# A minibinder against an archaeal CheX-like protein

The surface covered on the target, an archaeal chemotaxis phosphatase CheX-like domain-containing protein, is built from helices and neighbouring loops. It mixes aromatic and aliphatic side chains with serines, threonines and acidic residues.

Target: MDRDELRKWIIEAVDNVLSTSFFTIVEPIIDGSPQAIEPKSGPIFHAWVELTEAENAIKIDLFFTSPFLNKITLDFLGIEEGTKLSNQDLTDMAEEIANMVAGEMVGKLGEKWLISLPTSKMETETTIAEGEVVICLTDMEGDVFFIALS

Starting binder, 64 residues: NEEFERKLERLFEKFEEVVEYYEEKFEDASRSPRRLELIAIEFEEMVVRFEAKLNRLIRKHENQ

Here is the predicted structure of the unmutated complex.
Amino acid sequence: MDRDELRKWIIEAVDNVLSTSFFTIVEPIIDGSPQAIEPKSGPIFHAWVELTEAENAIKIDLFFTSPFLNKITLDFLGIEEGTKLSNQDLTDMAEEIANMVAGEMVGKLGEKWLISLPTSKMETETTIAEGEVVICLTDMEGDVFFIALS
Amino acid sequence: NEEFERKLERLFEKFEEVVEYYEEKFEDASRSPRRLELIAIEFEEMVVRFEAKLNRLIRKHENQ
């Protein structure tokens, strides 16, 4: 699997999900690092899913900052800005986004690829393993999130 | 200003794409009144989400 093509596909998958379902337009940050640009405004909502085909596996990790995830969840539900969502509401949304992104990726990879159930947890900071492909994304309002592929 | 206009244009372009997607869903479901009703509900929810994003973009611009 060409890592550059996989990087391109995951960006396209995330863009399709966020733009179509959330009307959120995102762009990669060329020299972004989670530590350098991660806001200190709450926990990280980490959701992940695994894609498998025979002996091949791809793990997709989504790390949502609290400002980003709160905003898109409120907009998705049509709830007044400033309303505080529960952590369960946010982890549920993170898992749903991970599942939708996985579905988009299977469309690019081929129908033989299987999607795991998504998993999530709250974290105090982004937990990225050494050697993972990391992609930092920002929306039109400057709120950010991160993707790791392994 | 140009930044606001670009963001607005991109948002409306996406809205048009999503509307086309729903037009295809309505056409595909044309012989099923129950499926048409469910798709209409989804379409209304999509419009609410679009309006929320549009209002946020406008409010951010007005506060500059």
């Amino acid at each position: 699997m060409d890592r550059d093509e996989l990087r391109k596909w995951i960006i396209e998958a995330v863009d399709n999900v966020l733009s179509t379902s959330f009307f959120t337009i995102v762009e990669p940050i060329i020299d972004g690092s989670p530590q350098a640009i991660e806001p200190k405004s709450g926990p990280i909502f980490h959701a992940w899913v695994e894609l498998t085909e025979a002996e091949n596996a791809i793990k997709i990790d989504l790390f949502f900052t609290s400002p980003f995830l709160n905003k898109i969840t409120l907009d998705f539900l049509g709830i007044e800005e400033g309303t505080k969502l529960s952590n369960q509401d946010l982890t549920d949304m993170a898992e749903e986004i991970a599942n939708m992104v996985a579905g988009e990726m299977v469309g690019k990879l081929g129908e033989k690829w299987l999607i795991s159930l998504p998993t999530s947890k709250m974290e105090t900071e982004t937990t990225i393993a050494e050697g993972e492909v990391v992609i930092c994304l920002t929306d039109m309002e400057g709120d950010v999130f991160f993707i790791a592929l392994s | 200003n140009e930044e606001f206009e670009r963001k607005l244009e991109r948002l409306f372009e996406k809205f048009e794409e999503v509307v086309e997607y729903y037009e295809e869903k309505f056409e595909d479901a044309s012989r099923s009144p129950r499926r048409l009703e469910l798709i209409a509900i989804e379409f209304e929810e999509m419009v609410v989400r679009f309006e929320a994003k549009l209002n946020r973009l406008i409010r951010k611009h007005e506060n500059q």

All structures and effects on binding here are computed estimates, presumably reasonable but never measured. Each step mutates the binder and is compared with the baseline, the best design so far.

## Step 1: Lys25→Met

With Lys25→Met in helix 1, the binder is predicted to bind about as well as before. Neither version can be placed reliably on the target, so there are no contacts to interpret. The starting design remains the baseline.

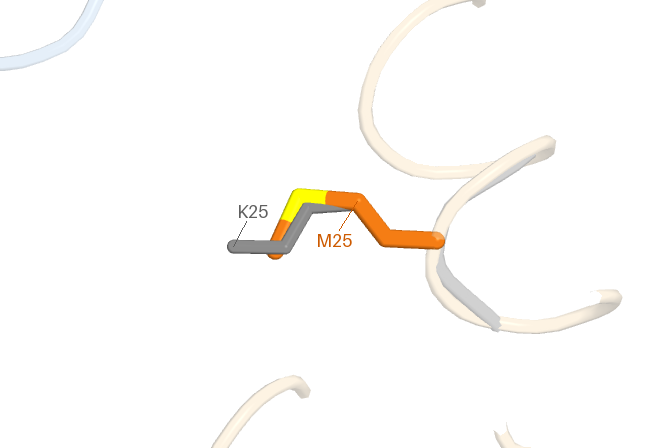
Lys25→Met, with the old binder overlaid on the new pose, the old side chain gray and the new orange; target residues, blue in other close-ups, are too distant to appear. Throughout, dashed lines are the polar contacts of just the one model drawn; the description keeps to bonds found in a majority of the models.

## Step 2: Lys14→Arg and Arg49→Lys

As far as predicted binding goes, pairing Lys14→Arg in helix 1 with Arg49→Lys in helix 2 is detrimental. Both preserve charge, and the binder's placement stays uncertain, so neither can be singled out. Both are discarded.

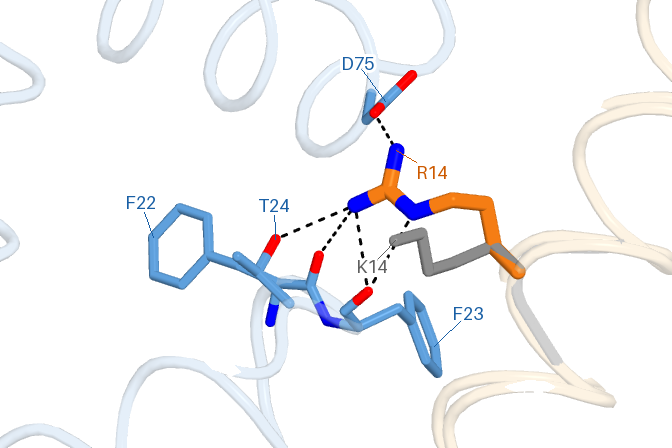
Lys14→Arg near target Phe22, Phe23, Thr24 and Asp75, with the old binder overlaid on the new pose.

## Step 3: Glu45→Arg

The Glu45→Arg variant is expected to bind better and becomes the baseline. The binder now takes a defined position, although Arg45, in helix 2, makes no lasting contact with the target. Reversing a negative charge may suit this acidic surface even at a distance.

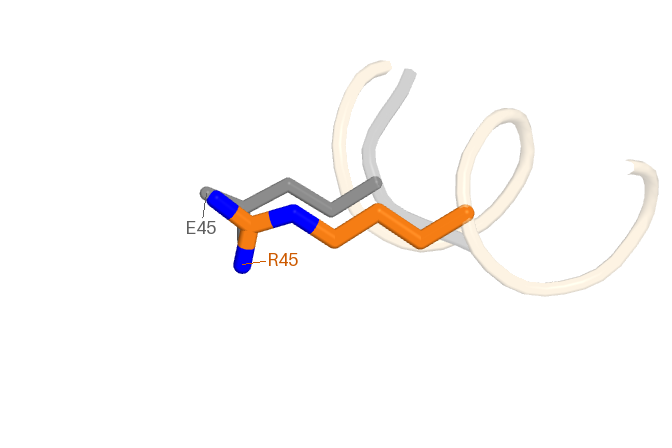
Glu45→Arg, with no target residue near enough to draw.

## Step 4: Arg49→Ile

With Arg49→Ile in place, predicted binding improves, and the mutation is kept. Arginine hydrogen-bonds to the backbone of target Ser21 and Phe76 and lies against Phe22, Asp75 and Phe76. Isoleucine gives up those bonds and rests on target Phe22, Phe23 and Asp75, while binder Arg45 reaches target Phe76.

Hydrophobic packing on this aromatic patch seems to outweigh the losses, which include binder Lys14's salt bridge to target Asp15 and binder Val18's contact with target Ser19.

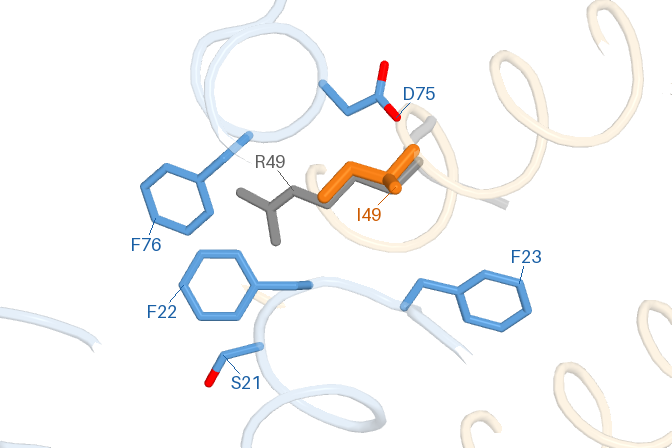
Arg49→Ile among target Ser21, Phe22, Phe23, Asp75 and Phe76.

## Step 5: Tyr21→Leu

For modelled binding, Tyr21→Leu in helix 1 is detrimental. Either side chain touches target Thr20, but with leucine, binder Tyr22 loses its hydrogen bond to that residue's backbone. Contacts gained elsewhere apparently do not compensate. Tyr21, whose ring may help position its neighbour, stays.

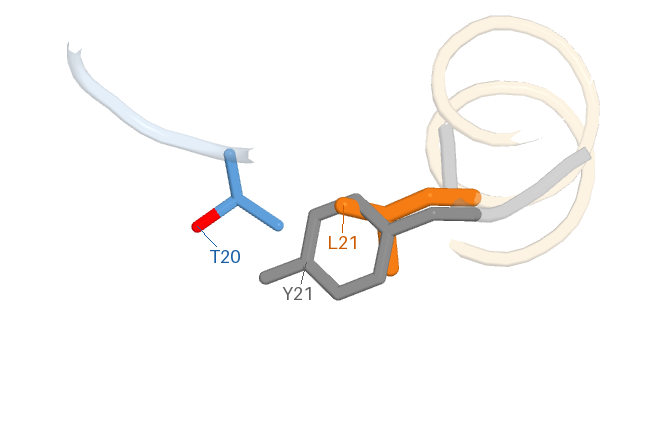
Tyr21→Leu beside target Thr20.

## Step 6: Arg10→Val and Ile49→Asp

The variant carrying Arg10→Val and Ile49→Asp is predicted to bind worse and is dropped. In helix 1, valine forfeits arginine's salt bridge with target Glu27 and only grazes target Ile25 and Met140. Aspartate keeps isoleucine's partners but brings a negative charge close to target Asp75. Either the lost attraction or the new repulsion could be responsible.

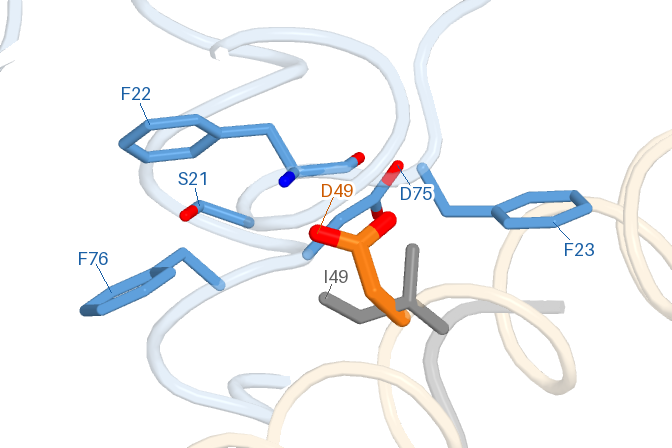
Ile49→Asp among target Ser21, Phe22, Phe23, Asp75 and Phe76.

## Step 7: Phe50→Met and Arg56→Ser

With Phe50→Met and Arg56→Ser in helix 2, computed binding weakens, so the baseline stands. Methionine still meets target Phe23, though without a ring of its own. Serine loses arginine's salt bridge to target Asp75 and its contact with Lys71, merely brushing Glu141. Binder Arg59 also loses its salt bridge to target Glu81, while others form elsewhere. The two mutations' effects cannot be separated.

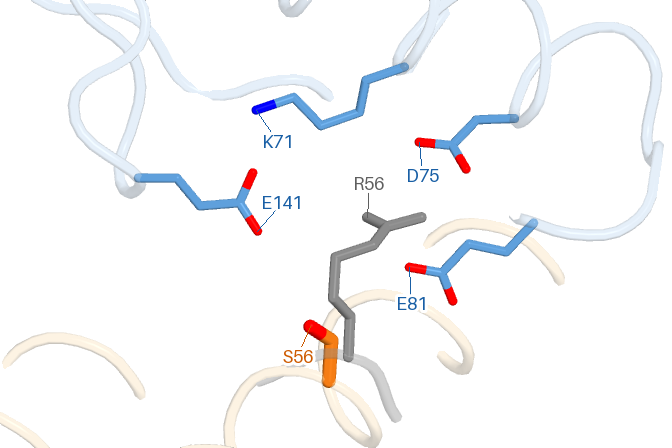
Arg56→Ser with target Lys71, Asp75, Glu81 and Glu141.

## Step 8: Glu37→Lys

As far as predicted binding goes, Glu37→Lys is strongly beneficial, and it joins the baseline. Neither residue at this helix 2 position engages the target consistently. Elsewhere, binder Val18 regains target Ser19 and some other contacts lapse, which hardly explains so large a gain. As in step 3, a less negative binder may better complement an acidic target.

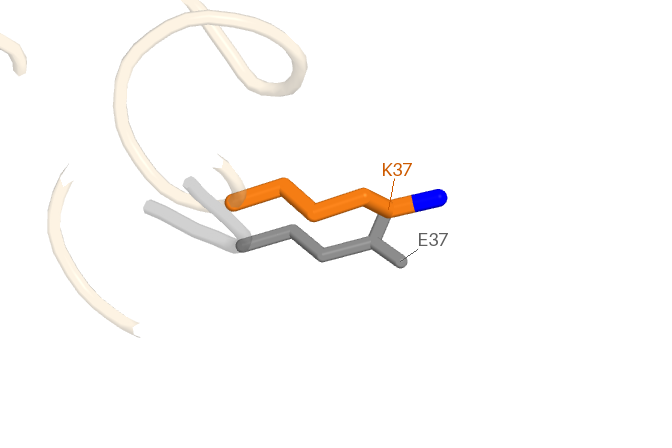
Glu37→Lys, with no target residue within drawing range.

## Step 9: Glu20→Ala

The Glu20→Ala variant is expected to bind about equally and is not adopted. This helix 1 position has no persistent target contact in either form. Removing an acid is evidently not enough at every site.

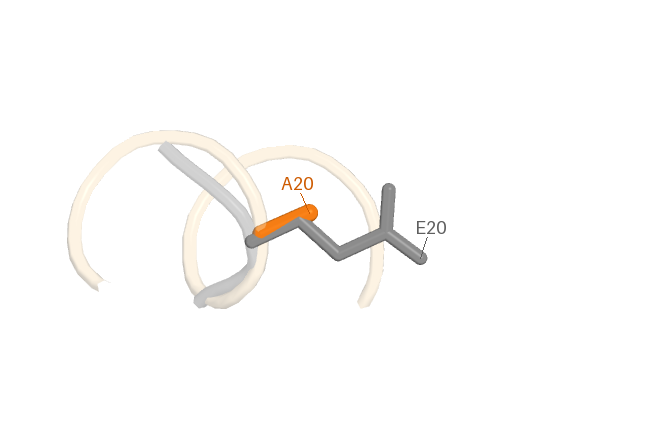
Glu20→Ala, with no target residue close enough to show.

## Step 10: Phe15→Asp

With Phe15→Asp in helix 1, the binder is predicted to bind far worse. Both residues touch target Phe23, but a small carboxylate replaces a broad nonpolar ring. Burying that charge probably costs hydration and may disturb the binder's own packing. Phe15 stays.

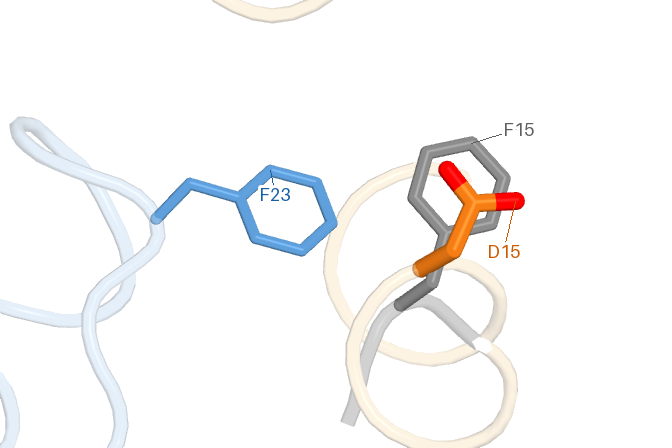
Phe15→Asp beside target Phe23.

## Step 11: Tyr22→Leu

For computed binding, Tyr22→Leu in helix 1 is severely detrimental and is rejected. Tyrosine hydrogen-bonds to the backbone of target Thr20, which a leucine side chain cannot do, and the variant has no reliable placement. The hydroxyl, the ring's reach or both may anchor the binder.

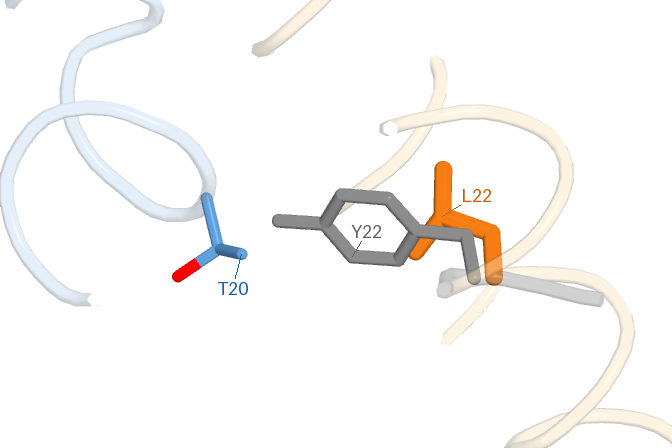
Tyr22→Leu beside target Thr20.

## Step 12: Arg10→Lys

The Arg10→Lys variant is predicted to bind about as well as the baseline, which keeps arginine. Lysine reproduces both the salt bridge to target Glu27 and the packing against Met140, suggesting that either long, positive side chain serves.

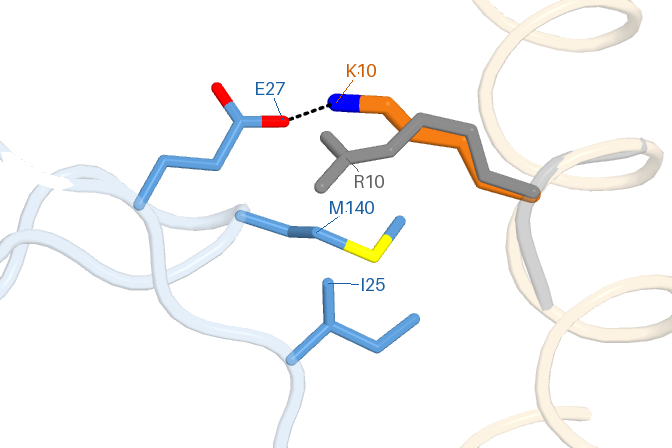
Arg10→Lys with target Ile25, Glu27 and Met140.

## Step 13: Met46→Val and Ala52→Leu

With Met46→Val and Ala52→Leu in helix 2, modelled binding improves, and both are carried forward. Valine keeps methionine's contact with target Phe23 and adds Ser21. Leucine just reaches target Asp75, whereas alanine has no regular partner. A snugger fit at position 46 is plausible, but neither mutation is tested alone.

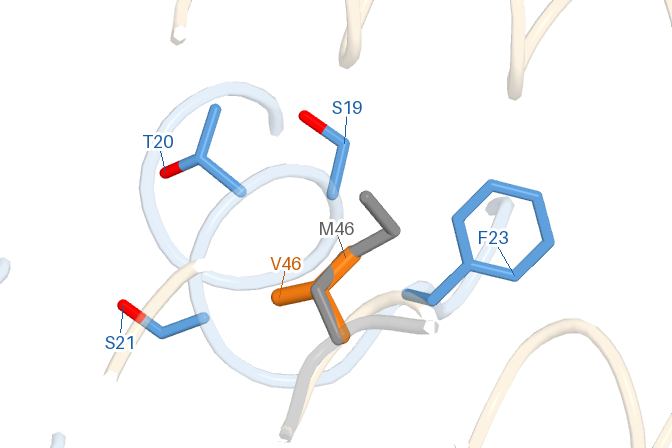
Met46→Val with target Ser19, Thr20, Ser21 and Phe23.

## Step 14: His61→Tyr

As far as predicted binding goes, His61→Tyr is neutral. Near the end of helix 2, neither ring holds a contact with the target, which probably explains the indifference. The baseline is unchanged.

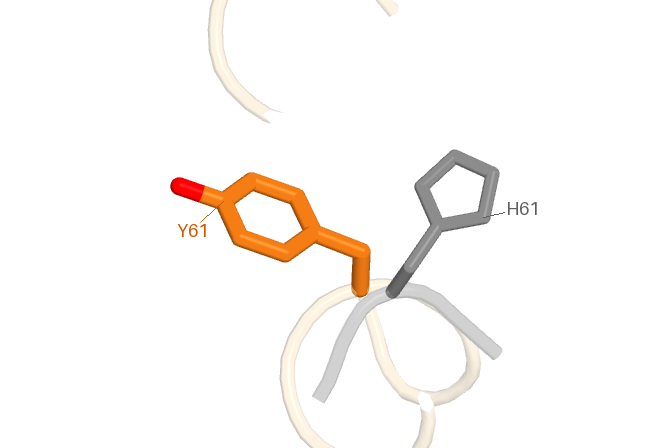
His61→Tyr, with no target residue near enough to appear.

## Step 15: Val18→Tyr

The Val18→Tyr variant is expected to bind far worse and is discarded. Valine in helix 1 fits against target Ser19 and Phe23, whereas with tyrosine the binder's position becomes uncertain. The space is probably too tight for so large a side chain.

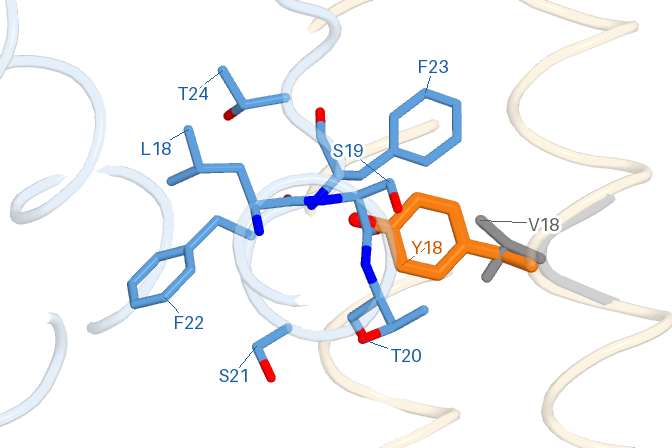
Val18→Tyr, with the variant overlaid on the earlier pose, beside target residues Leu18 through Thr24.

## Step 16: Phe15→His

With Phe15→His in place, predicted binding is worse, and phenylalanine is retained. Histidine still lies against target Phe23, and binder Ile49 gains target Phe76. As with aspartate, a smaller, more polar residue seems a poorer partner for the target's ring, although the penalty is milder here.

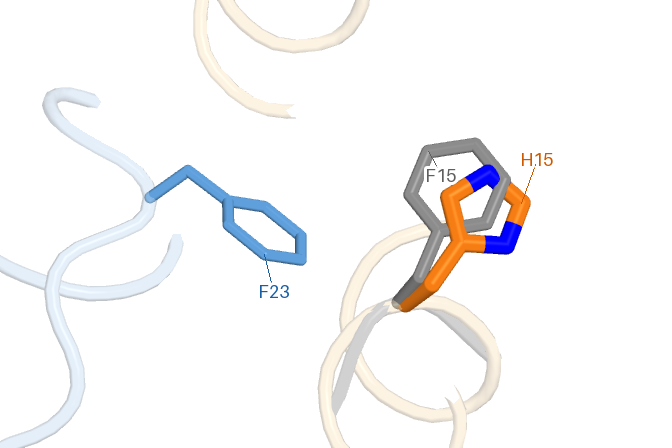
Phe15→His beside target Phe23.

## The final design

The best design combines Glu37→Lys, Glu45→Arg, Met46→Val, Arg49→Ile and Ala52→Leu. It is predicted to bind far better than the start, with a confidently modelled interface.

Final binder: NEEFERKLERLFEKFEEVVEYYEEKFEDASRSPRRLKLIAIEFERVVVIFELKLNRLIRKHENQ

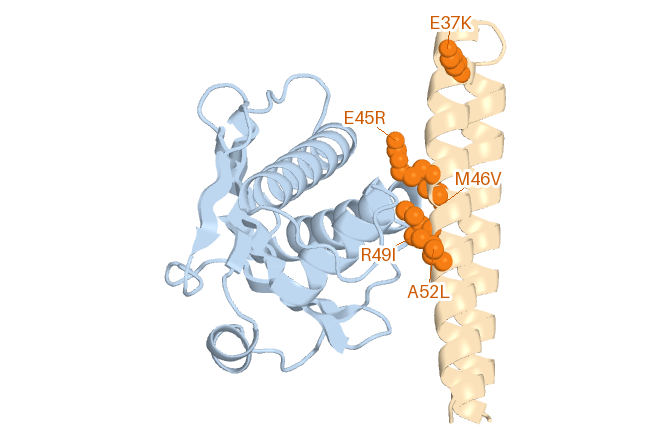
The final complex, with the target pale blue, the binder pale orange and side chains that differ from the start as orange spheres.

## What this target wants

The predictions favor a nonpolar enclosure for target Phe23, formed by binder Phe15, Val18, Val46, Ile49 and Phe50 and flanked by Lys14 and Lys53. They prefer a nonpolar ring at binder position 15, a compact side chain at 18 and a hydrophobic one at 49. Tyrosines suit binder positions 21 and 22, the first resting on target Thr20 and the second hydrogen-bonding to its backbone.

Around this core, positive charge is favored. Binder Arg10, for which lysine can substitute, pairs with target Glu27, binder Lys14 with target Asp15, and binder Arg56 with target Asp75 and Glu81. Basic residues also outperform glutamate at binder positions 37 and 45 without forming salt bridges to the target.

The predictions argue against polar residues at binder position 15, bulk at 18 and leucine at 21 or 22. Less certainly, since these occur only in paired mutations, they also disfavor an acid at 49 and the loss of positive charge at 10 or 56.